The starting design is a nanobody against an ArsR family transcriptional regulator from Actinomycetes.

Target: MARSAVTRTSQGGEPAQPPSAPARPLRDQYVQVMKALADPVRLDMLRLIGSGDEYACTALETELPVGKSTISYHVKILNHAGLLSVQRRGRNFFYTVHKDVLDFYAPGILERLALALDSE

Starting nanobody: QVQLQESGGGLVQAGGSLRLSCAASGSSRIVYAYGWYRQAPGKEREFVATIGQLGRTKYADSVKGRFTISRDNAKNTVYLQMNSLKPEDTAVYYCAVRLNASYADPDDFDYWGQGTQVTVSS

Co-folded model of the target and the binder:
Amino acid sequence: MARSAVTRTSQGGEPAQPPSAPARPLRDQYVQVMKALADPVRLDMLRLIGSGDEYACTALETELPVGKSTISYHVKILNHAGLLSVQRRGRNFFYTVHKDVLDFYAPGILERLALALDSE
Amino acid sequence: QVQLQESGGGLVQAGGSLRLSCAASGSSRIVYAYGWYRQAPGKEREFVATIGQLGRTKYADSVKGRFTISRDNAKNTVYLQMNSLKPEDTAVYYCAVRLNASYADPDDFDYWGQGTQVTVSS
Repeated sequence: MARSAVTRTSQGGEPAQPPSAPARPLRDQYVQVMKALADPVRLDMLRLIGSGDEYACTALETELPVGKSTISYHVKILNHAGLLSVQRRGRNFFYTVHKDVLDFYAPGILERLALALDSE
Repeated sequence: QVQLQESGGGLVQAGGSLRLSCAASGSSRIVYAYGWYRQAPGKEREFVATIGQLGRTKYADSVKGRFTISRDNAKNTVYLQMNSLKPEDTAVYYCAVRLNASYADPDDFDYWGQGTQVTVSS
């Protein structure tokens, strides 16, 4: 039996955890997600981005009363918590919400945020 | 293929009110933004108001405090409540929709209505 050594790979955002290391306790991940959700701008971002498949940064700039650098700051927090992915295409950024992660930690939150907006 | 149908235009005395509606049909896609624009004879089409997904509104300075944009997502409809109308508000009013948030230019609207005439007499 020949098996290659497993090398830990780390990039920006969430660090990779090798198979031989303990998984992060659910409580710690839960706290990290809840901290990321505890901001009105980030809740608005999740509602916007989560309404479709992906969302351009420039579109968020038109929807939110904050500048590009503030959006980037909030995106980093959400991305680190595993709640969204960032894709660069040229000089533009595009965001996708991980609805499965969000539904696991905060079930129904996007629906409730939509209700708060859509109450006539 | 999306169809936009404006309604509610007409003739009104200065100081009066009108409510424009624009219903979007022919697509199940999310409407990311609605806009109202207007064009008077011999002038360029000008921005009036926009409303985004979160209900954030923007208005041209010339209409702030008099016009209110709103949307009903269940009906795929945008409204423009126009109060304290002035003769200079006379124009053809166009609604517009943006159906995609994944393009880099959020100020492009994908579809435009045919327009509805608003005439404000003194």

Residues are numbered sequentially along each chain, not by an antibody scheme. In CDR1, Ile30 and Tyr32 rest on target Ser51 and Tyr55, respectively. In CDR2, Gln53 hydrogen-bonds to target Ser51, Tyr55 and Glu63, while Leu54 lies against target Asp44 and Leu48. CDR3 follows the target's Glu54 to Thr62 stretch.

All structures and binding outcomes here are computed, not measured in a lab. Each mutant carries swaps in the nanobody and is compared with the parent, the best design so far.

## Mutant 1

Q: A101P replaces a CDR3 alanine that packs against target Tyr55 and shares a backbone hydrogen bond with target Ala56. True or false: the mutant is predicted to outperform the parent.

A: False, it is predicted to underperform and is dropped. No reliable pose emerges, so the contacts offer no explanation.

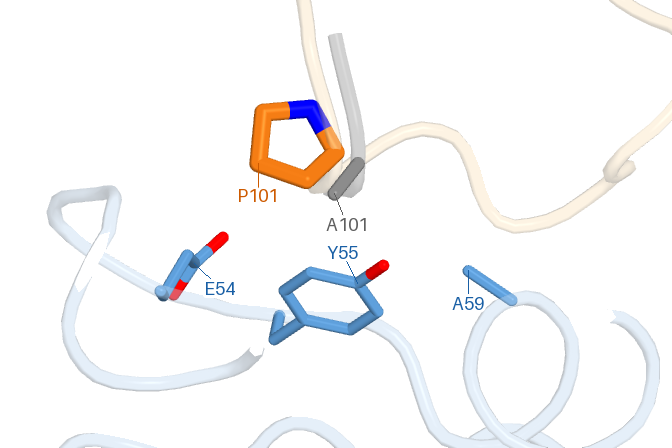
A101P near target Glu54, Tyr55 and Ala59, with the old side chain gray, the new one orange and target residues blue. Here and below, any dashes link polar atoms that lie close in one sampled model; the discussion ignores those that don't recur across predictions.

## Mutant 2

Q: Y103H and A104Q alter CDR3, where Tyr103 grazes target Ala56 and Thr58, and Ala104's backbone hydrogen-bonds to Thr58. Is the mutant expected to bind less well than the parent?

A: No, comparable binding is predicted, and the parent stays. His103 takes over the backbone bond to Thr58, Gln104 only brushes the target, and nanobody Pro106 leaves target Thr62. The gains and losses may cancel.

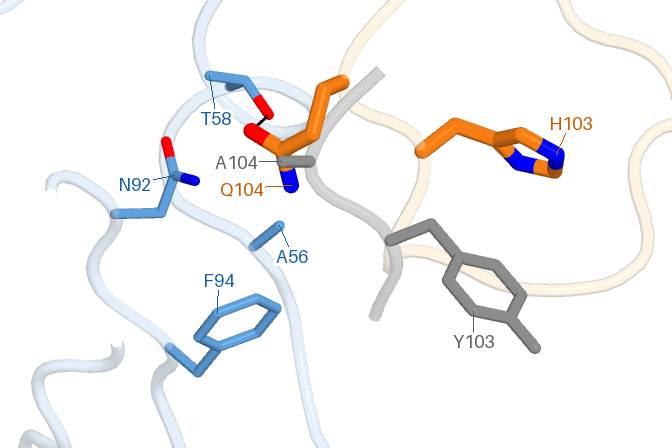
Y103H and A104Q beside target Ala56, Thr58, Asn92 and Phe94.

## Mutant 3

Q: R56Y replaces a CDR2 arginine that hardly reaches target Glu63 and Pro65. Does it cost any predicted binding?

A: No, predicted binding rises greatly, and this becomes the parent. Tyr56 hydrogen-bonds to target Asp44 and packs against Glu63, Leu64 and Pro65. Nanobody Lys58 gains a bond to the Leu64 backbone, though Ile30 and Pro106 lose contacts. A rigid ring tipped with a hydroxyl probably fills this partly nonpolar patch better than flexible arginine.

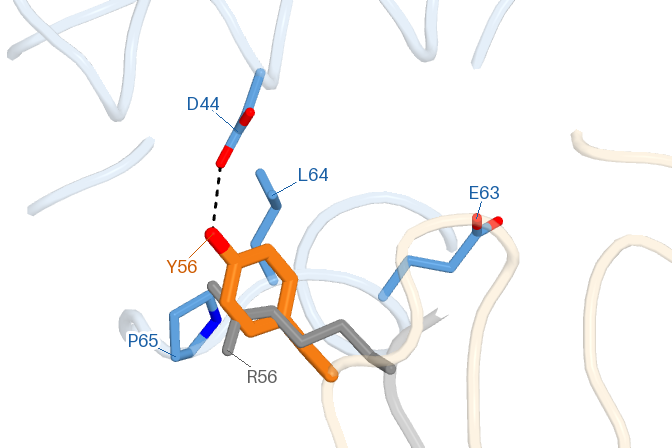
R56Y among target Asp44, Glu63, Leu64 and Pro65.

## Mutant 4

Q: G52S changes a CDR2 glycine that skims target Glu63, and S102D a CDR3 serine now hydrogen-bonded to target Glu54. Would they help or hurt the modelled interaction?

A: They hurt it badly, leaving no dependable pose, and are discarded. Aspartate may repel Glu54, or serine may crowd position 52, but neither swap is tested alone.

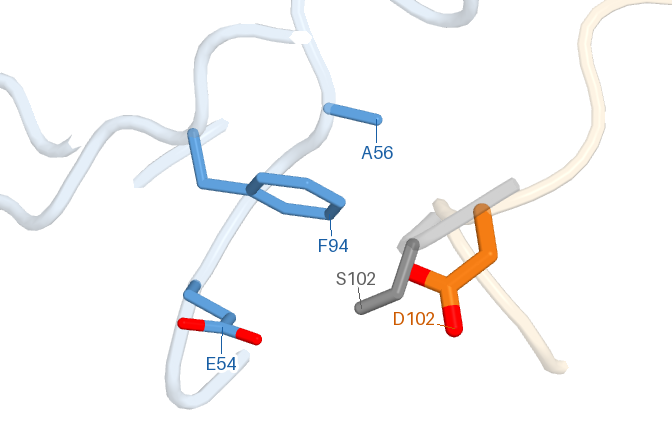
S102D near target Glu54, Ala56 and Phe94.

## Mutant 5

Q: Y103V shrinks a tyrosine that now lies against target Thr58 and Ala59. True or false: the mutant is predicted to beat the parent.

A: False, the two are predicted to roughly tie, so the parent stays. Val103 bonds to Thr58 through its backbone, suggesting that the ring is dispensable.

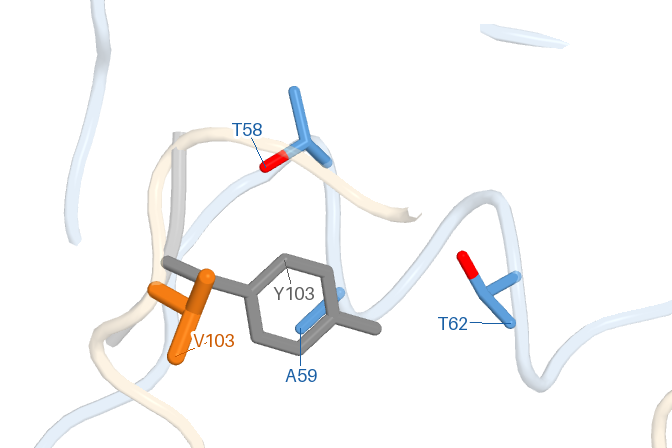
Y103V beside target Thr58, Ala59 and Thr62.

## Mutant 6

Q: A101M lengthens the alanine that sits on target Tyr55 and pairs backbones with Ala56. Is the mutant expected to bind less well than the parent?

A: Yes, it is predicted to bind much more weakly, and the swap is dropped. The mutant finds no convincing pose, perhaps because such close backbones leave little room for methionine.

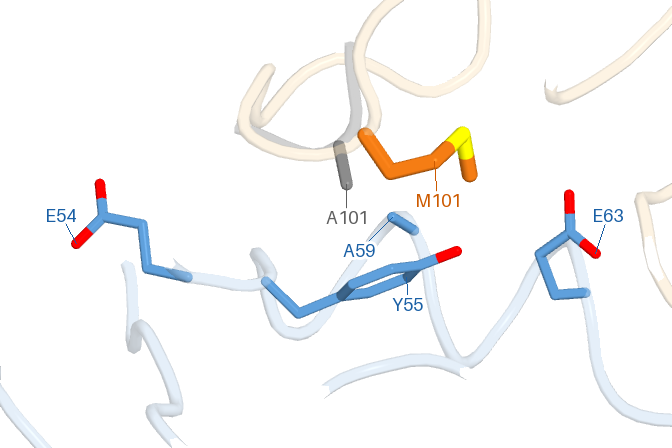
A101M near target Glu54, Tyr55, Ala59 and Glu63.

## Mutant 7

Q: L54I reshapes the leucine against target Asp44 and Leu48, while A101Y puts a ring on the alanine beside target Tyr55 and Ala56. Do they cost any predicted binding?

A: Yes, a great deal; the pose becomes uncertain and the parent stays. Crowding at 101 would fit the methionine result, though isoleucine's branching could also contribute.

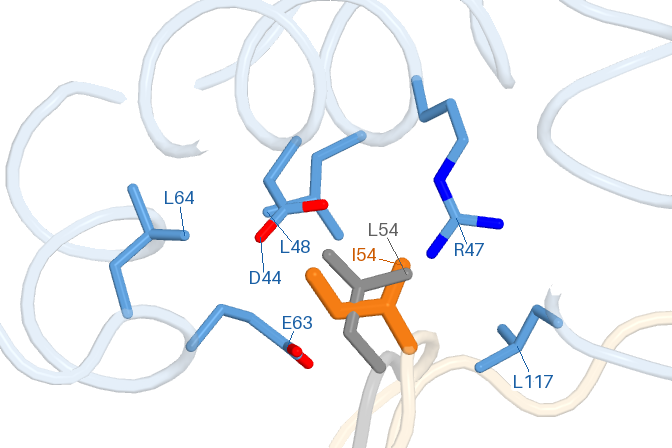
L54I near target Asp44, Arg47, Leu48 and Glu63.

## Mutant 8

Q: S102L replaces the serine bonded to target Glu54, and A104T the alanine whose backbone bonds to target Thr58. Would they help or hurt the modelled interaction?

A: They help, and both enter the new parent. Leu102 packs against target Glu54 and Phe94. Thr104 keeps the backbone bond and reaches target Asn92, while nanobody Tyr103 adds contact with Thr62. Extra packing on the target's strands plausibly outweighs the lost hydrogen bond, though neither swap can be credited alone.

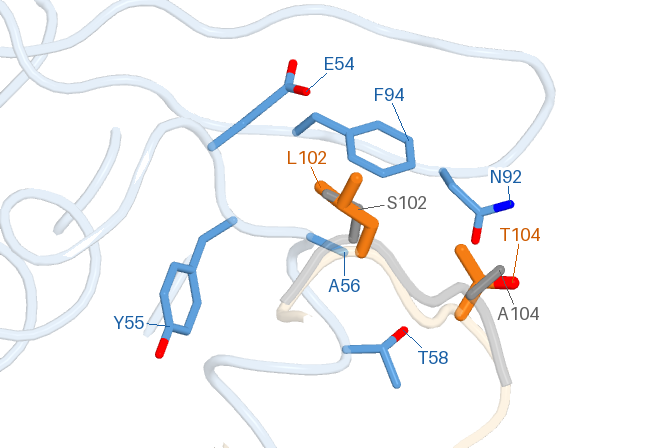
S102L and A104T near target Glu54, Thr58, Asn92 and Phe94.

## Mutant 9

Q: Y32H, A101P and Y103V come together. Nanobody Tyr32 and Ala101 rest on target Tyr55, Ala101 also bonds to Ala56, and Tyr103 covers target Thr58, Ala59 and Thr62. True or false: the mutant is predicted to outperform the parent.

A: True, it is predicted to do better, and all three swaps carry forward. His32 adds a hydrogen bond to Tyr55, Pro101 keeps alanine's contacts, and Val103 packs on Ala59. Nanobody Gln53 and Arg98 gain bonds to target Glu63 and Thr62, respectively, and Leu102 reaches Tyr55, though Thr104 loses its Thr58 bond.

The added hydrogen bonds may explain the gain, but no swap is isolated. Proline alone set the starting design back, so its effect seems to depend on its surroundings.

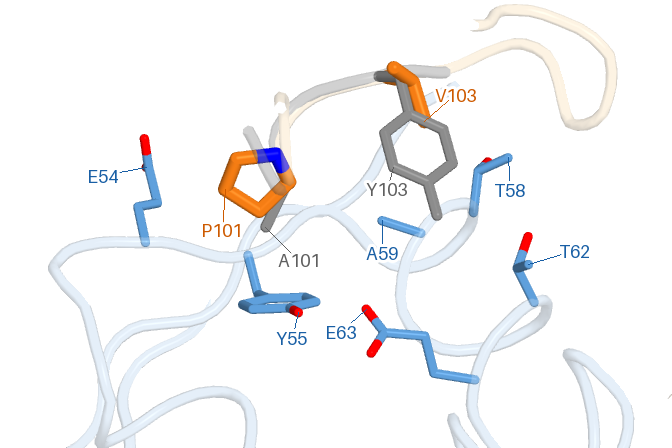
A101P and Y103V near target Tyr55, Thr58, Ala59 and Thr62.

## Mutant 10

Q: Q53L, L54R and R98H change three contacts. Gln53 touches target Leu48 and bonds to Tyr55 and Glu63, Leu54 lies on target Asp44 and Leu48, and CDR3's Arg98 bonds to target Thr62. Is the mutant expected to bind less well than the parent?

A: Yes, predicted binding is far weaker, with no trustworthy pose, and the parent stays. Leucine cannot make glutamine's side-chain bonds, arginine may suit Leu48 poorly, and histidine may fall short of Thr62. Any could be responsible.

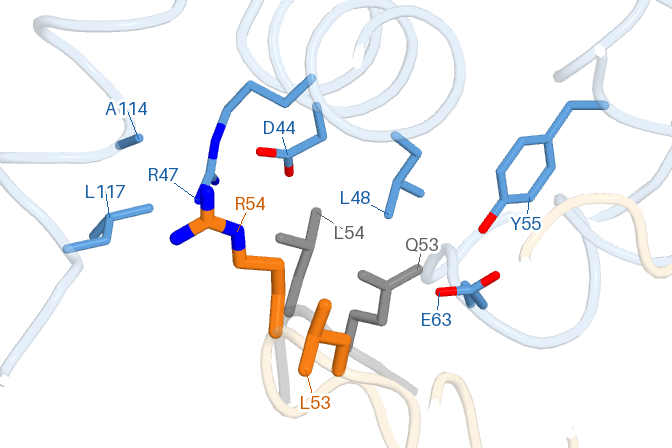
Q53L and L54R, overlaid on the parent's pose, near target Asp44, Leu48, Tyr55 and Glu63.

## Mutant 11

Q: G52V enlarges the glycine skimming target Glu63, and V103A trims the valine on target Ala59. Do they cost any predicted binding?

A: Yes, the predicted loss is large, no pose is secure, and both are dropped. Position 52 may need glycine's smallness or flexibility, although reduced packing at 103 could matter too.

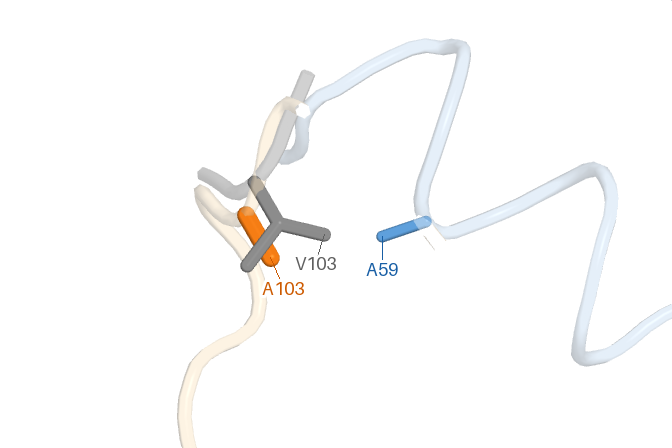
V103A beside target Ala59.

## Mutant 12

Q: P101G removes the proline ring from a residue that packs on target Tyr55 and bonds to Ala56. Would it help or hurt the modelled interaction?

A: It hurts considerably, so proline stays. The backbone bond survives and nanobody Lys58 gains contact with target Thr62, but residues 101 and 102 both lose Tyr55, and Gln53 loses a bond to Glu63. A compact side chain probably steadies the loop against Tyr55.

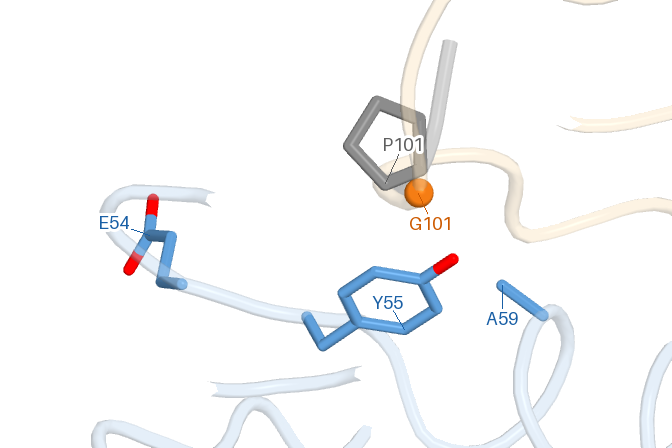
P101G near target Glu54, Tyr55 and Ala59.

## Mutant 13

Q: Y56M replaces the tyrosine that bonds to target Asp44 and packs against Asp44, Glu63 and Pro65. True or false: the mutant is predicted to beat the parent.

A: False, it is predicted to fall far behind, and tyrosine stays. Met56 covers the same patch plus Leu64 but makes no bond to Asp44, and nanobody Gln53 loses bonds to Tyr55 and Glu63. Packing alone appears insufficient here.

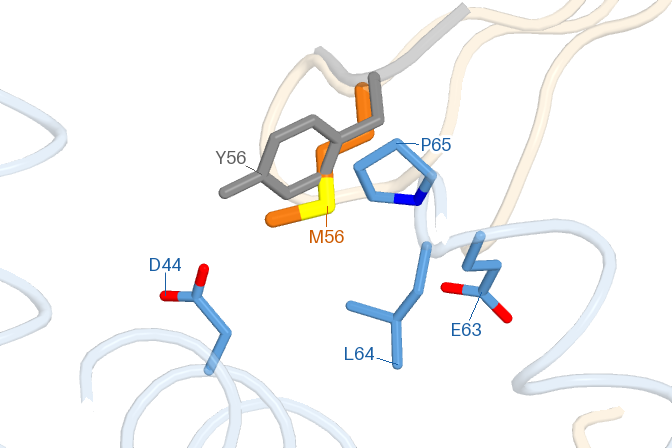
Y56M among target Asp44, Glu63, Leu64 and Pro65.

## Mutant 14

Q: K58Y replaces a CDR2 lysine that hydrogen-bonds to the backbone of target Glu61 and Leu64. Is the mutant expected to bind less well than the parent?

A: Yes, it is predicted to bind much less well, and lysine stays. Tyr58 keeps both bonds and adds packing on target Thr62, while nanobody Gln53 loses its backbone bond to Glu63. These contacts hardly explain so large a drop; lysine's positive charge may matter on this acidic surface.

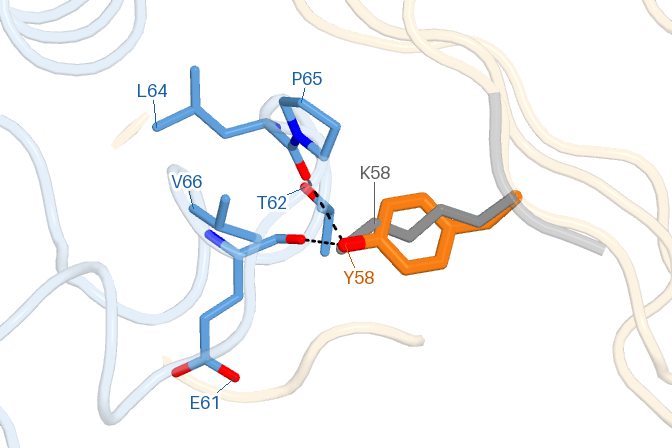
K58Y near target Glu61, Thr62, Leu64 and Pro65.

## Mutant 15

Q: G52F, Y56I and R98Q replace the glycine near target Glu63, the tyrosine bonded to target Asp44 and the arginine bonded to target Thr62. Do they cost any predicted binding?

A: Yes, predicted binding falls sharply, without a credible pose, and the parent stays. Bulk at 52, the missing hydroxyl at 56 and shorter reach at 98 are all possible causes.

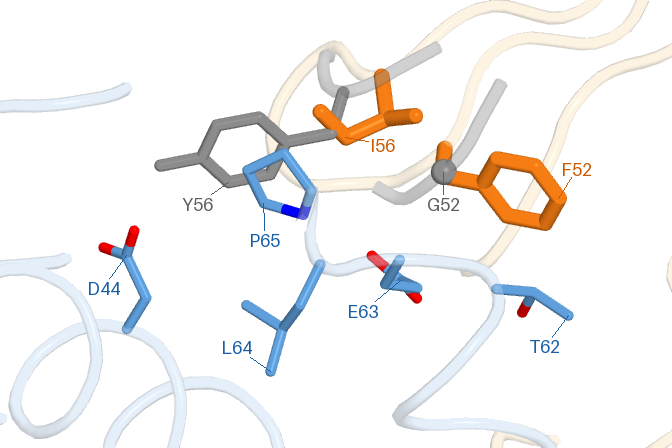
G52F and Y56I near target Asp44, Thr62, Glu63 and Pro65.

## What the target wants

The best design is mutant 9, carrying Y32H, R56Y, A101P, S102L, Y103V and A104T. It has a confidently modelled interface and is predicted to bind far better than the start.

Final nanobody: QVQLQESGGGLVQAGGSLRLSCAASGSSRIVHAYGWYRQAPGKEREFVATIGQLGYTKYADSVKGRFTISRDNAKNTVYLQMNSLKPEDTAVYYCAVRLNPLVTDPDDFDYWGQGTQVTVSS

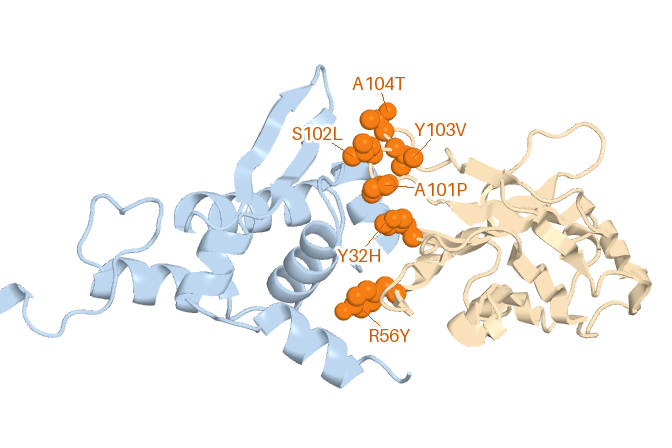
The final complex, with the target pale blue, the nanobody pale orange and side chains that differ from the start as orange spheres.

In CDR2, the predictions favor Tyr56, combining a ring against target Pro65 with a bond to Asp44, and positively charged Lys58 beside the backbone of target Glu61 and Leu64. Polar Gln53, bridging target Tyr55 and Glu63, and nonpolar Leu54, on target Leu48, complete this patch.

In CDR3, they favor a compact residue at 101, alanine or, in the right surroundings, proline, packed on target Tyr55 with its backbone bonded to Ala56. Position 103 accepts tyrosine or valine. With support only from combined swaps, they also favor Leu102 and Thr104 against the target's strands, and CDR1's His32 bonded to Tyr55.

The predictions argue against glycine or long side chains at 101, methionine at 56 and tyrosine at 58. Replacing Gly52, Gln53, Leu54 or Arg98, or placing an acid at 102, also looks risky, though each was tried only alongside other swaps.